Client: The target is an Actinomycetes (S)-ureidoglycine aminohydrolase cupin domain-containing protein, possibly just one domain of it: MAPLIHLPASTVQGELTPAGQRPGADSGDPQLGTLPLDGGTDAQIGIWECRPGGWPVVDRPNTETCYIISGKATLIDDETGTAVEVSAGDFLVLPPGWSGRWDVTDTVRKAYAIF

The starting design is a nanobody: EVQLVESGGGLVQPGGSLRLSCAASGRTFGIIIMAWYRQAPGKGRELVAGINLDGDTEYADSVKGRFTISRDNAKNTLYLQMNSLRPEDTAVYYCAAMRGLNFYLFDFRREAFDYWGQGTLVTVSS

Predicted complex (target, then binder):
């Protein structure tokens, strides 16, 4: 049994570990920063940051939830053609099978859970 | 520890199709990358296809357009749909998995994989 994990706001808003360019980037130079949390679960959980740029997502194999801490992006849903703009305070769910794209226009920081 | 068990191999004629499955069991939390490798007689083990947690994929040039990797997180199962099979695709196919904390990681080097299955034989012969 692992204890709870607590990140104070100063850590959540602080500098993240650089992690290179987002795989599959087809516009800009979306450089990643991450702070993954090992909660001992089947989920991947953490804080993620991405500089402006874009990439496609094809047939997502899992569920991702995202709370947007800061920044701006457009998500394009391939099935419906809908473009959704996201910014600080927004919550997203990317379900299994989802295809679309991210286009980051202002460096995005998010809290994520992938399961 | 994680156990990987492949299934779906067999004998098929050129131009045919097979679907391989790899069931993961045990402590599967934290697996971020899964891949299919193959080893033809007398050859080294080579990457066929890989997939990370975001669904980003990589394919060997020799199988692009014919093979599709997919992953079902709810079933802890990796798939390889193999279409338009050729005699050159004859090999033992292995499932591999990598544990980690970085879901975005895109690294399919053989030495990076922590877990390997026992393999399933695919024979493509007229």
């Amino acid at each position: 049994m692992a204890p709870l994990i607590h990140l104070p706001a100063s850590t959540v808003q602080g500098e993240l570990t650089p992690a290179g360019q987002r795989p599959g980037a087809d516009s800009g130079d979306p450089q990643l920063g991450t702070l993954p949390l090992d909660g001992g679960t089947d989920a991947q959980i953490g804080i993620w940051e991405c500089r402006p740029g874009g990439w496609p997502v094809v047939d997502r194999p899992n569920t991702e939830t995202c709370y947007i801490i800061s920044g701006k992006a457009t998500l394009i849903d391939d099935e419906t053609g809908t473009a959704v703009e996201v910014s600080a305070g927004d919550f997203l769910v990317l379900p299994p099978g989802w295809s679309g794209r991210w286009d980051v226009t202002d460096t995005v920081r998010k809290a994520y859970a992938i399961f | 520890e994680v156990q990987l068990v492949e299934s779906g191999g067999g004998l098929v004629q050129p131009g045919g199709s097979l679907r391989l499955s790899c069931a993961a069991s045990g402590r599967t939390f934290g697996i971020i990358i899964m891949a299919w490798y193959r080893q033809a007689p007398g050859k080294g083990r080579e990457l066929v296809a890989g997939i990370n947690l975001d669904g980003d994929t990589e394919y060997a040039d020799s199988v692009k357009g014919r093979f599709t990797i997919s992953r079902d997180n709810a079933k802890n199962t990796l798939y390889l749909q193999m279409n338009s099979l050729r005699p050159e695709d004859t090999a033992v196919y292995y499932c591999a998995a990598m544990r980690g904390l970085n879901f975005y990681l895109f690294d399919f080097r053989r030495e990076a994989f922590d877990y390997w299955g026992q393999g399933t034989l695919v024979t493509v012969s007229s």

How does it sit, numbering each chain sequentially?

Consultant: Every structure and binding effect here is a computed estimate, not a measurement. In the binder's CDR3, F103 lies against target Q44, W48, Y112 and I114. Nearby, Y104 covers target A19, L32 and T34, L101 meets target P36 and D38, and F106 rests on target P23.

In CDR2, L53 touches target Q44 and makes a backbone hydrogen bond to target N62. Binder D54 and D56 form salt bridges with target R22, and D54 also pairs with target R60 while lying near target E64. CDR1's F29 lines the target's G40–D42 loop, and framework R71 meets target P61.

Client: Call the best design so far the parent. Would the L53→I, F103→L variant hurt its grip?

Consultant: Yes, it is predicted to weaken binding. No reliable pose emerges, so the new contacts are unknown. Both binder positions stay hydrophobic, which suggests that side-chain shape or the aromatic ring matters.

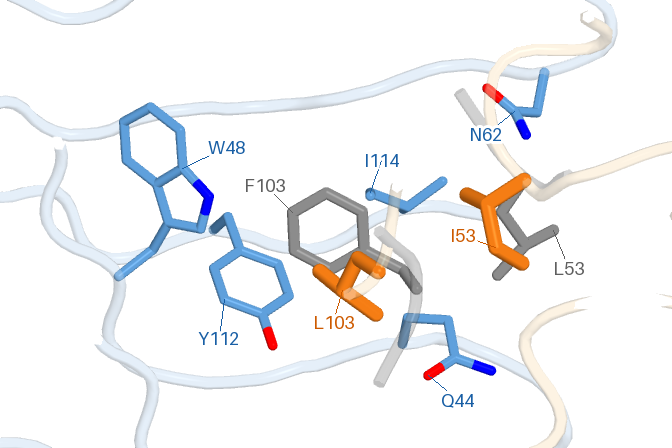
L53→I and F103→L, old side chains gray and new ones orange, with target Q44, W48, N62, Y112 and I114 in blue. Dashes in these pictures mark polar contacts in a single prediction; the description keeps to bonds found in a majority of the models.

Client: G30→L with L53→H would impair recognition. True?

Consultant: True, predicted recognition is severely impaired, and the placement is uncertain. Binder G30 only grazes target Q44, so leucine may lack room there. Histidine also brings a polar ring where L53 offers plain hydrocarbon.

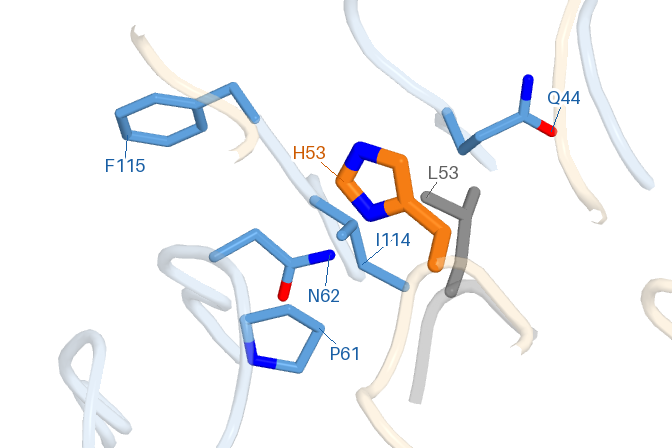
L53→H, overlaid on the parent's pose, near target Q44, N62 and I114.

Client: What would F103→L with F106→P do to engagement?

Consultant: Probably much weaker engagement, with no dependable pose. The binder gives up two aromatic rings, one against the target's W48 patch and one against its P23. Proline may also distort CDR3 by restricting the backbone.

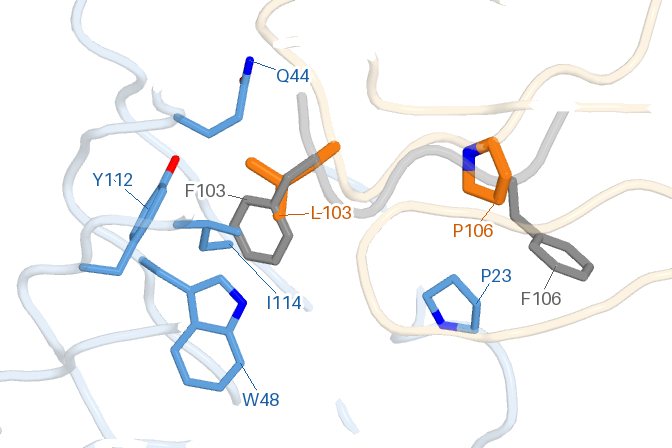
F103→L and F106→P with target P23, W48, Y112 and I114.

Client: Would the F103→R, Y104→N variant be preferred over the parent?

Consultant: No, the parent is predicted to bind far better. The variant's contacts can't be trusted, but arginine would bring a charge to the largely hydrophobic target patch of W48, Y112 and I114. Binder Y104's ring goes too, so the effects can't be separated.

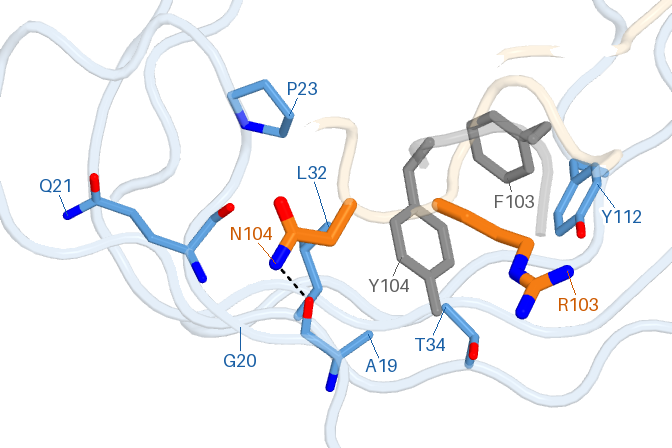
F103→R and Y104→N with target A19, L32, T34 and Y112.

Client: Is I32→V with F103→L deleterious?

Consultant: Yes, it is modelled as deleterious, and the pose is unresolved. Binder I32 hardly reaches target Q44, whereas F103 packs extensively. Every pairing with F103→L has lost, suggesting that the ring matters, though none isolates it.

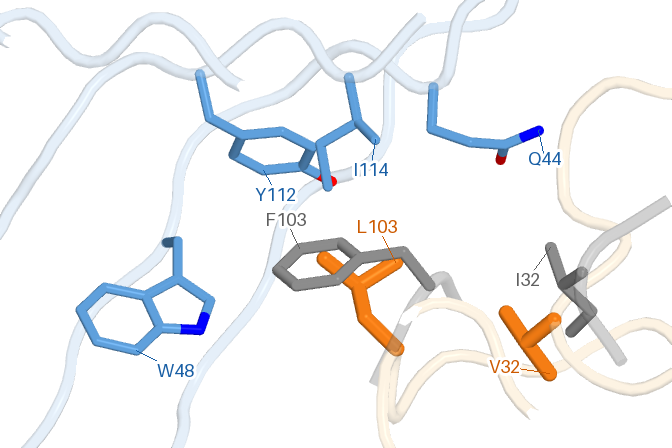
I32→V and F103→L with target Q44, W48, Y112 and I114.

Client: Does D54→V with T57→R make the binder less effective?

Consultant: No, it is predicted to be more effective, and this becomes the parent. V54 trades its salt bridges for packing on target R60, removing a negative charge beside target E64. Where T57 has no stable contact, R57 forms a salt bridge with target D59 and a hydrogen bond to the target's V58 backbone. Binder N73 also reaches target P61. Relieved repulsion, the new bonds or both could explain the gain.

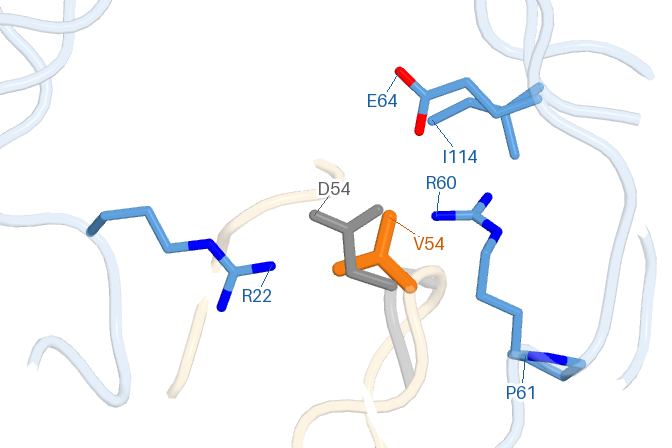
D54→V with target R22, R60, P61 and E64.

Client: Would F103→Y with Y104→N hurt this parent's grip?

Consultant: No, predicted grip improves, and both mutations carry forward. Y103 keeps the ring against target W48, Y112 and I114 and adds hydrogen bonds to target W48 and K110. The smaller N104 gives up target A19 and T34, keeps L32 and hydrogen-bonds to W48. This patch seems to welcome well-placed polar groups alongside a ring.

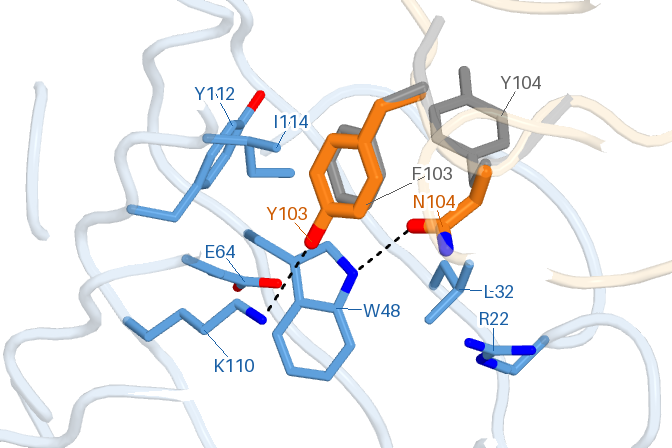
F103→Y and Y104→N with target L32, W48, K110, Y112 and I114.

Client: V54→Y with F106→V would impair recognition. True?

Consultant: True, computed recognition falls sharply. Y54 leans on target R22 instead of R60, and the shorter V106 lets go of target P23. The binder shifts, gaining CDR1 contacts such as an R27 salt bridge to target D38, but losing others, including G100's backbone hydrogen bond to target Q44. New bonds need not compensate for a displaced interface.

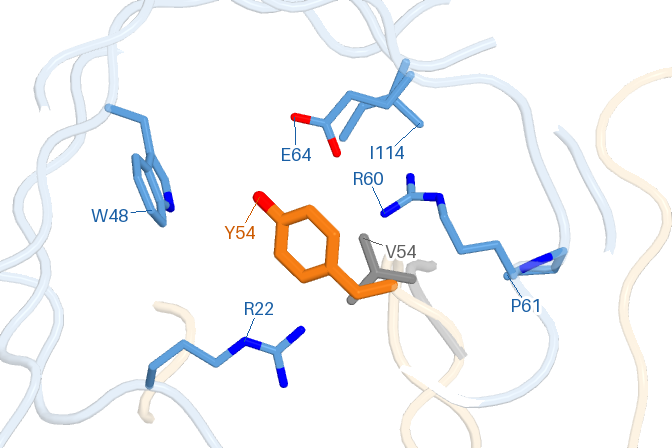
V54→Y with target R22, R60 and E64.

Client: Predict the consequence of L53→V with D56→V.

Consultant: Probably far weaker engagement. There is no convincing pose, but valine can't reproduce D56's salt bridge to target R22, and at binder position 53 it may be too short to span target Q44 and I114.

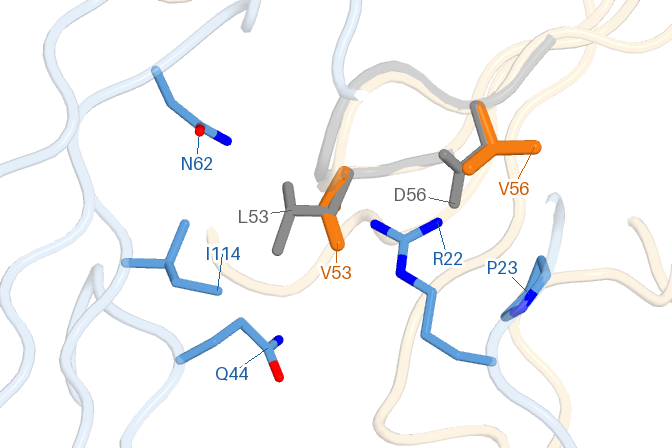
L53→V and D56→V, overlaid on the parent's pose, with target R22, Q44, N62 and I114.

Client: Would F106→P with A112→G be preferred over the parent?

Consultant: No, the parent is expected to bind better. P106 loses the contact with target P23, while binder position 112 has no lasting contact either way. CDR1 gains contacts, but binder G100 and Y103 lose their hydrogen bonds to target Q44 and W48, respectively, hinting at a disturbance along CDR3.

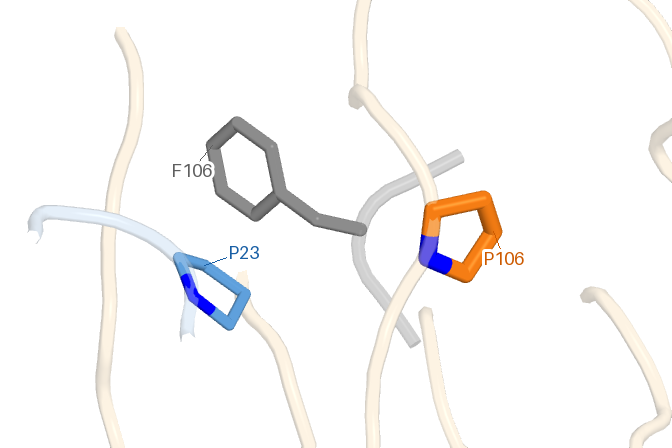
F106→P with target P23.

Client: Is Y103→W with N104→Q deleterious?

Consultant: Yes, the prediction is deleterious. W103 still covers the aromatic patch and hydrogen-bonds to target Y112, but lacks tyrosine's bonds to target W48 and K110. Q104 retains target L32 and the bond to W48. Tyrosine's hydroxyl placement may be worth more than extra bulk.

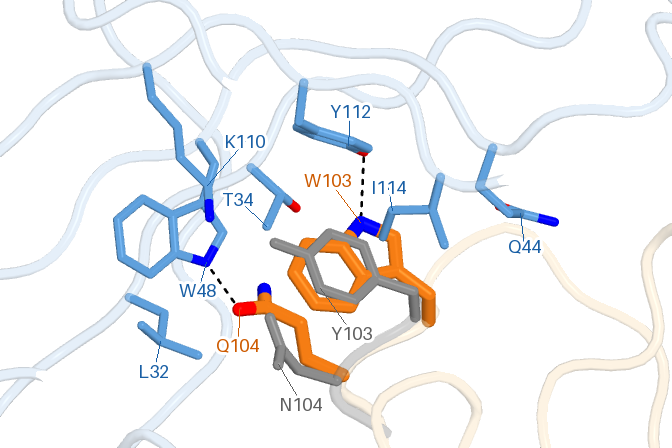
Y103→W and N104→Q with target L32, W48, K110 and Y112.

Client: Does D56→T with Y103→F make the binder less effective?

Consultant: Yes, much less effective in the prediction, with no trustworthy placement. Threonine lacks the charge that pairs with target R22, and phenylalanine lacks the hydroxyl for bonding to target W48 and K110. Either loss could contribute.

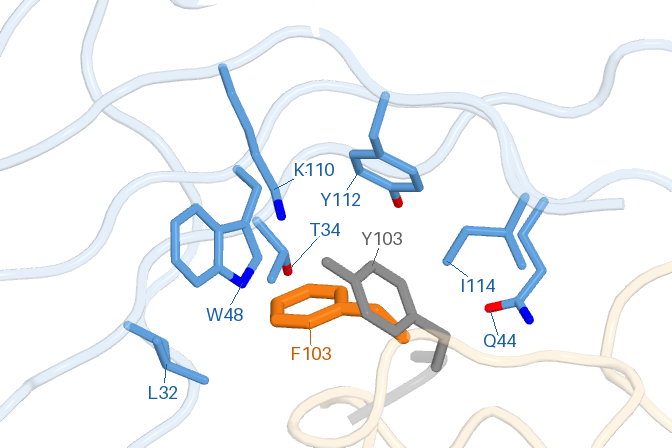
Y103→F with target W48, K110, Y112 and I114.

Client: Would the L101→S, N102→F variant hurt the grip?

Consultant: Yes, predicted binding weakens greatly. Serine loses leucine's packing on target P36 and D38. Binder N102 only brushes target A19, but F102 occupies target W48, Y112 and I114 in a shifted pose, while binder Y103 loses target K110, Y112 and I114. The neighbouring rings appear to compete for one site.

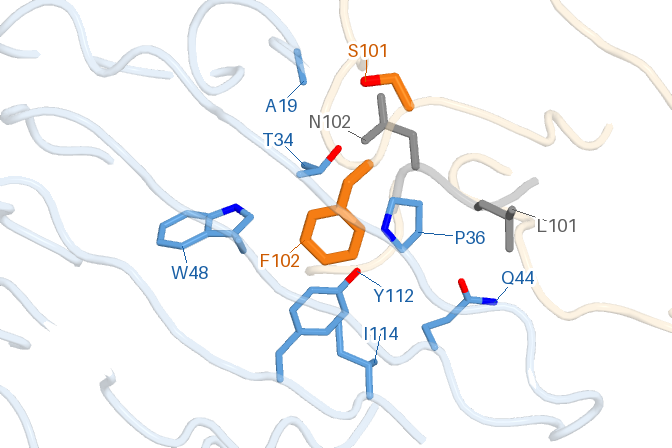
L101→S and N102→F with target P36, W48, Y112 and I114.

Client: F29→W with G30→Q would impair recognition. True?

Consultant: Not true; recognition is predicted to improve, making this the parent. W29 keeps F29's contact with target D42, adds packing on target T41 and hydrogen-bonds to that residue's backbone. It also makes a backbone hydrogen bond with target Q44, which Q30, like the glycine, only skims. Tryptophan's larger ring and NH donor plausibly suit this loop, though its contribution isn't isolated.

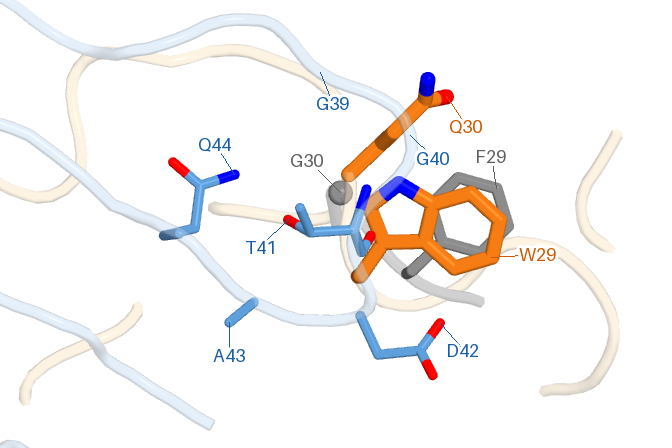
F29→W and G30→Q with target T41, D42 and Q44.

Client: What would L101→N with Y103→F do to engagement?

Consultant: Probably much weaker engagement. N101 keeps target P36 but loses D38. F103 leaves the aromatic patch for target T17, A19 and T34, and binder N104 loses target L32 and W48. Leucine's packing and tyrosine's hydroxyl may help hold CDR3 in position.

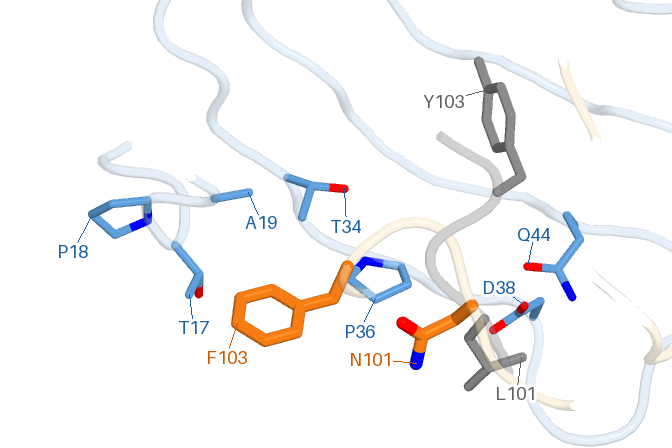
L101→N and Y103→F, with the parent overlaid on the new pose, near target T17, A19, T34 and P36.

Client: Would W29→F with N104→Y be preferred over the parent?

Consultant: No, modelled binding favors the parent. F29 still touches the target loop, and Y104 covers target A19, L32 and T34 again, but their predecessors' hydrogen bonds to target T41, Q44 and W48 disappear. Packing alone seems a poorer match.

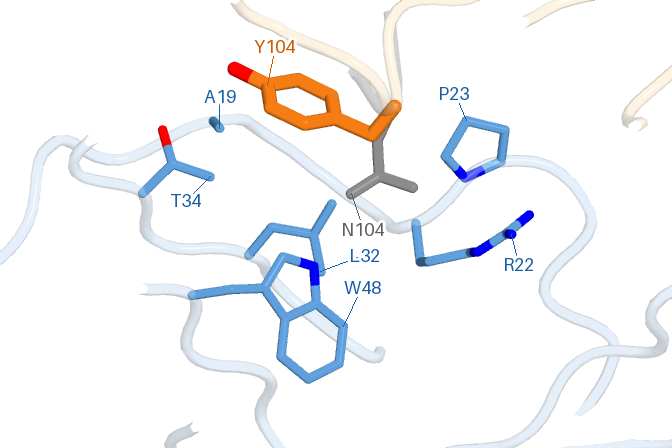
N104→Y with target A19, L32, T34 and W48.

Client: Is V54→Y with N104→P deleterious?

Consultant: Yes, it is predicted to be strongly deleterious. Y54 meets target I114 instead of R60. P104, lacking asparagine's amide side chain, loses target L32 and W48, and binder Y103 slips off target K110, Y112 and I114. Both Y54 variants fare badly, so bulk may be unwelcome there, but each also alters CDR3.

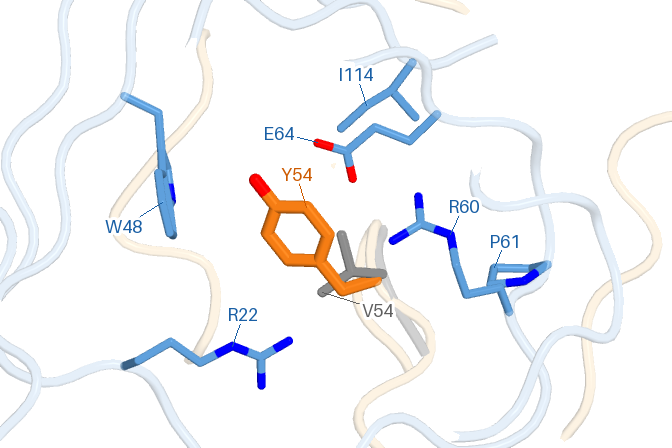
V54→Y with target R22, R60 and I114.

Client: Does V54→A with G100→R make the binder less effective?

Consultant: Yes, it is expected to be far less effective, and no clear pose explains why. Alanine offers target R60 less surface, and arginine may crowd the spot where G100's backbone bonds to target Q44.

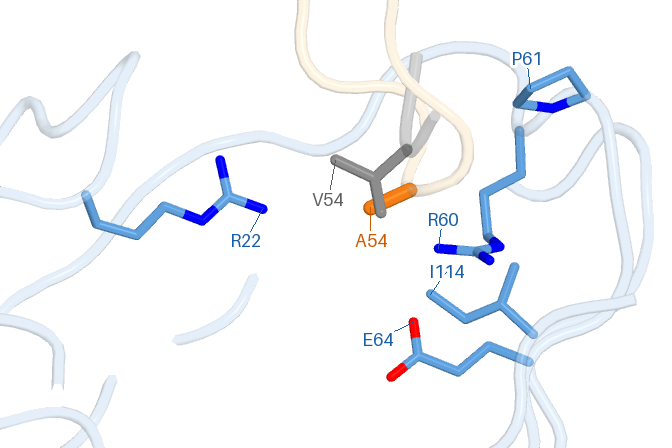
V54→A with target R22, R60 and E64.

Client: Which design ranks highest overall?

Consultant: The one carrying F29→W, G30→Q, D54→V, T57→R, F103→Y and Y104→N. It has a confidently modelled interface and far better predicted binding than the start: EVQLVESGGGLVQPGGSLRLSCAASGRTWQIIIMAWYRQAPGKGRELVAGINLVGDREYADSVKGRFTISRDNAKNTLYLQMNSLRPEDTAVYYCAAMRGLNYNLFDFRREAFDYWGQGTLVTVSS

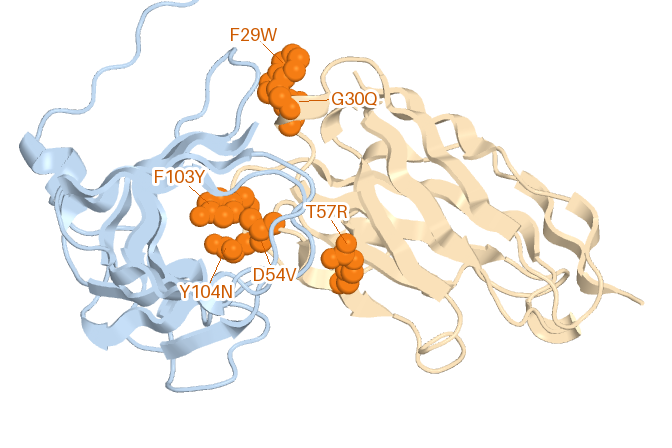
The whole final complex, target pale blue and binder pale orange, with side chains that differ from the start as orange spheres.

Client: What does this target want from a binder?

Consultant: The predictions favor tyrosine at binder position 103, its ring on target W48, Y112 and I114 and its hydroxyl within reach of W48 and K110. Around it they favor a small amide at 104, hydrophobic L101 and F106 against the target's prolines, and glycine at 100. In CDR1, they favor tryptophan at 29 along target T41 and D42. In CDR2, they favor leucine at 53, compact valine at 54, and complementary charges, with D56 facing target R22 and R57 facing target D59.

They disfavor variants with a nonaromatic residue at 103, a competing ring at 102, proline at 104 or 106, bulk at 54 or 100, a small polar residue at 101, or no acid at 56. Because the mutations come in pairs, each single-position preference remains an inference.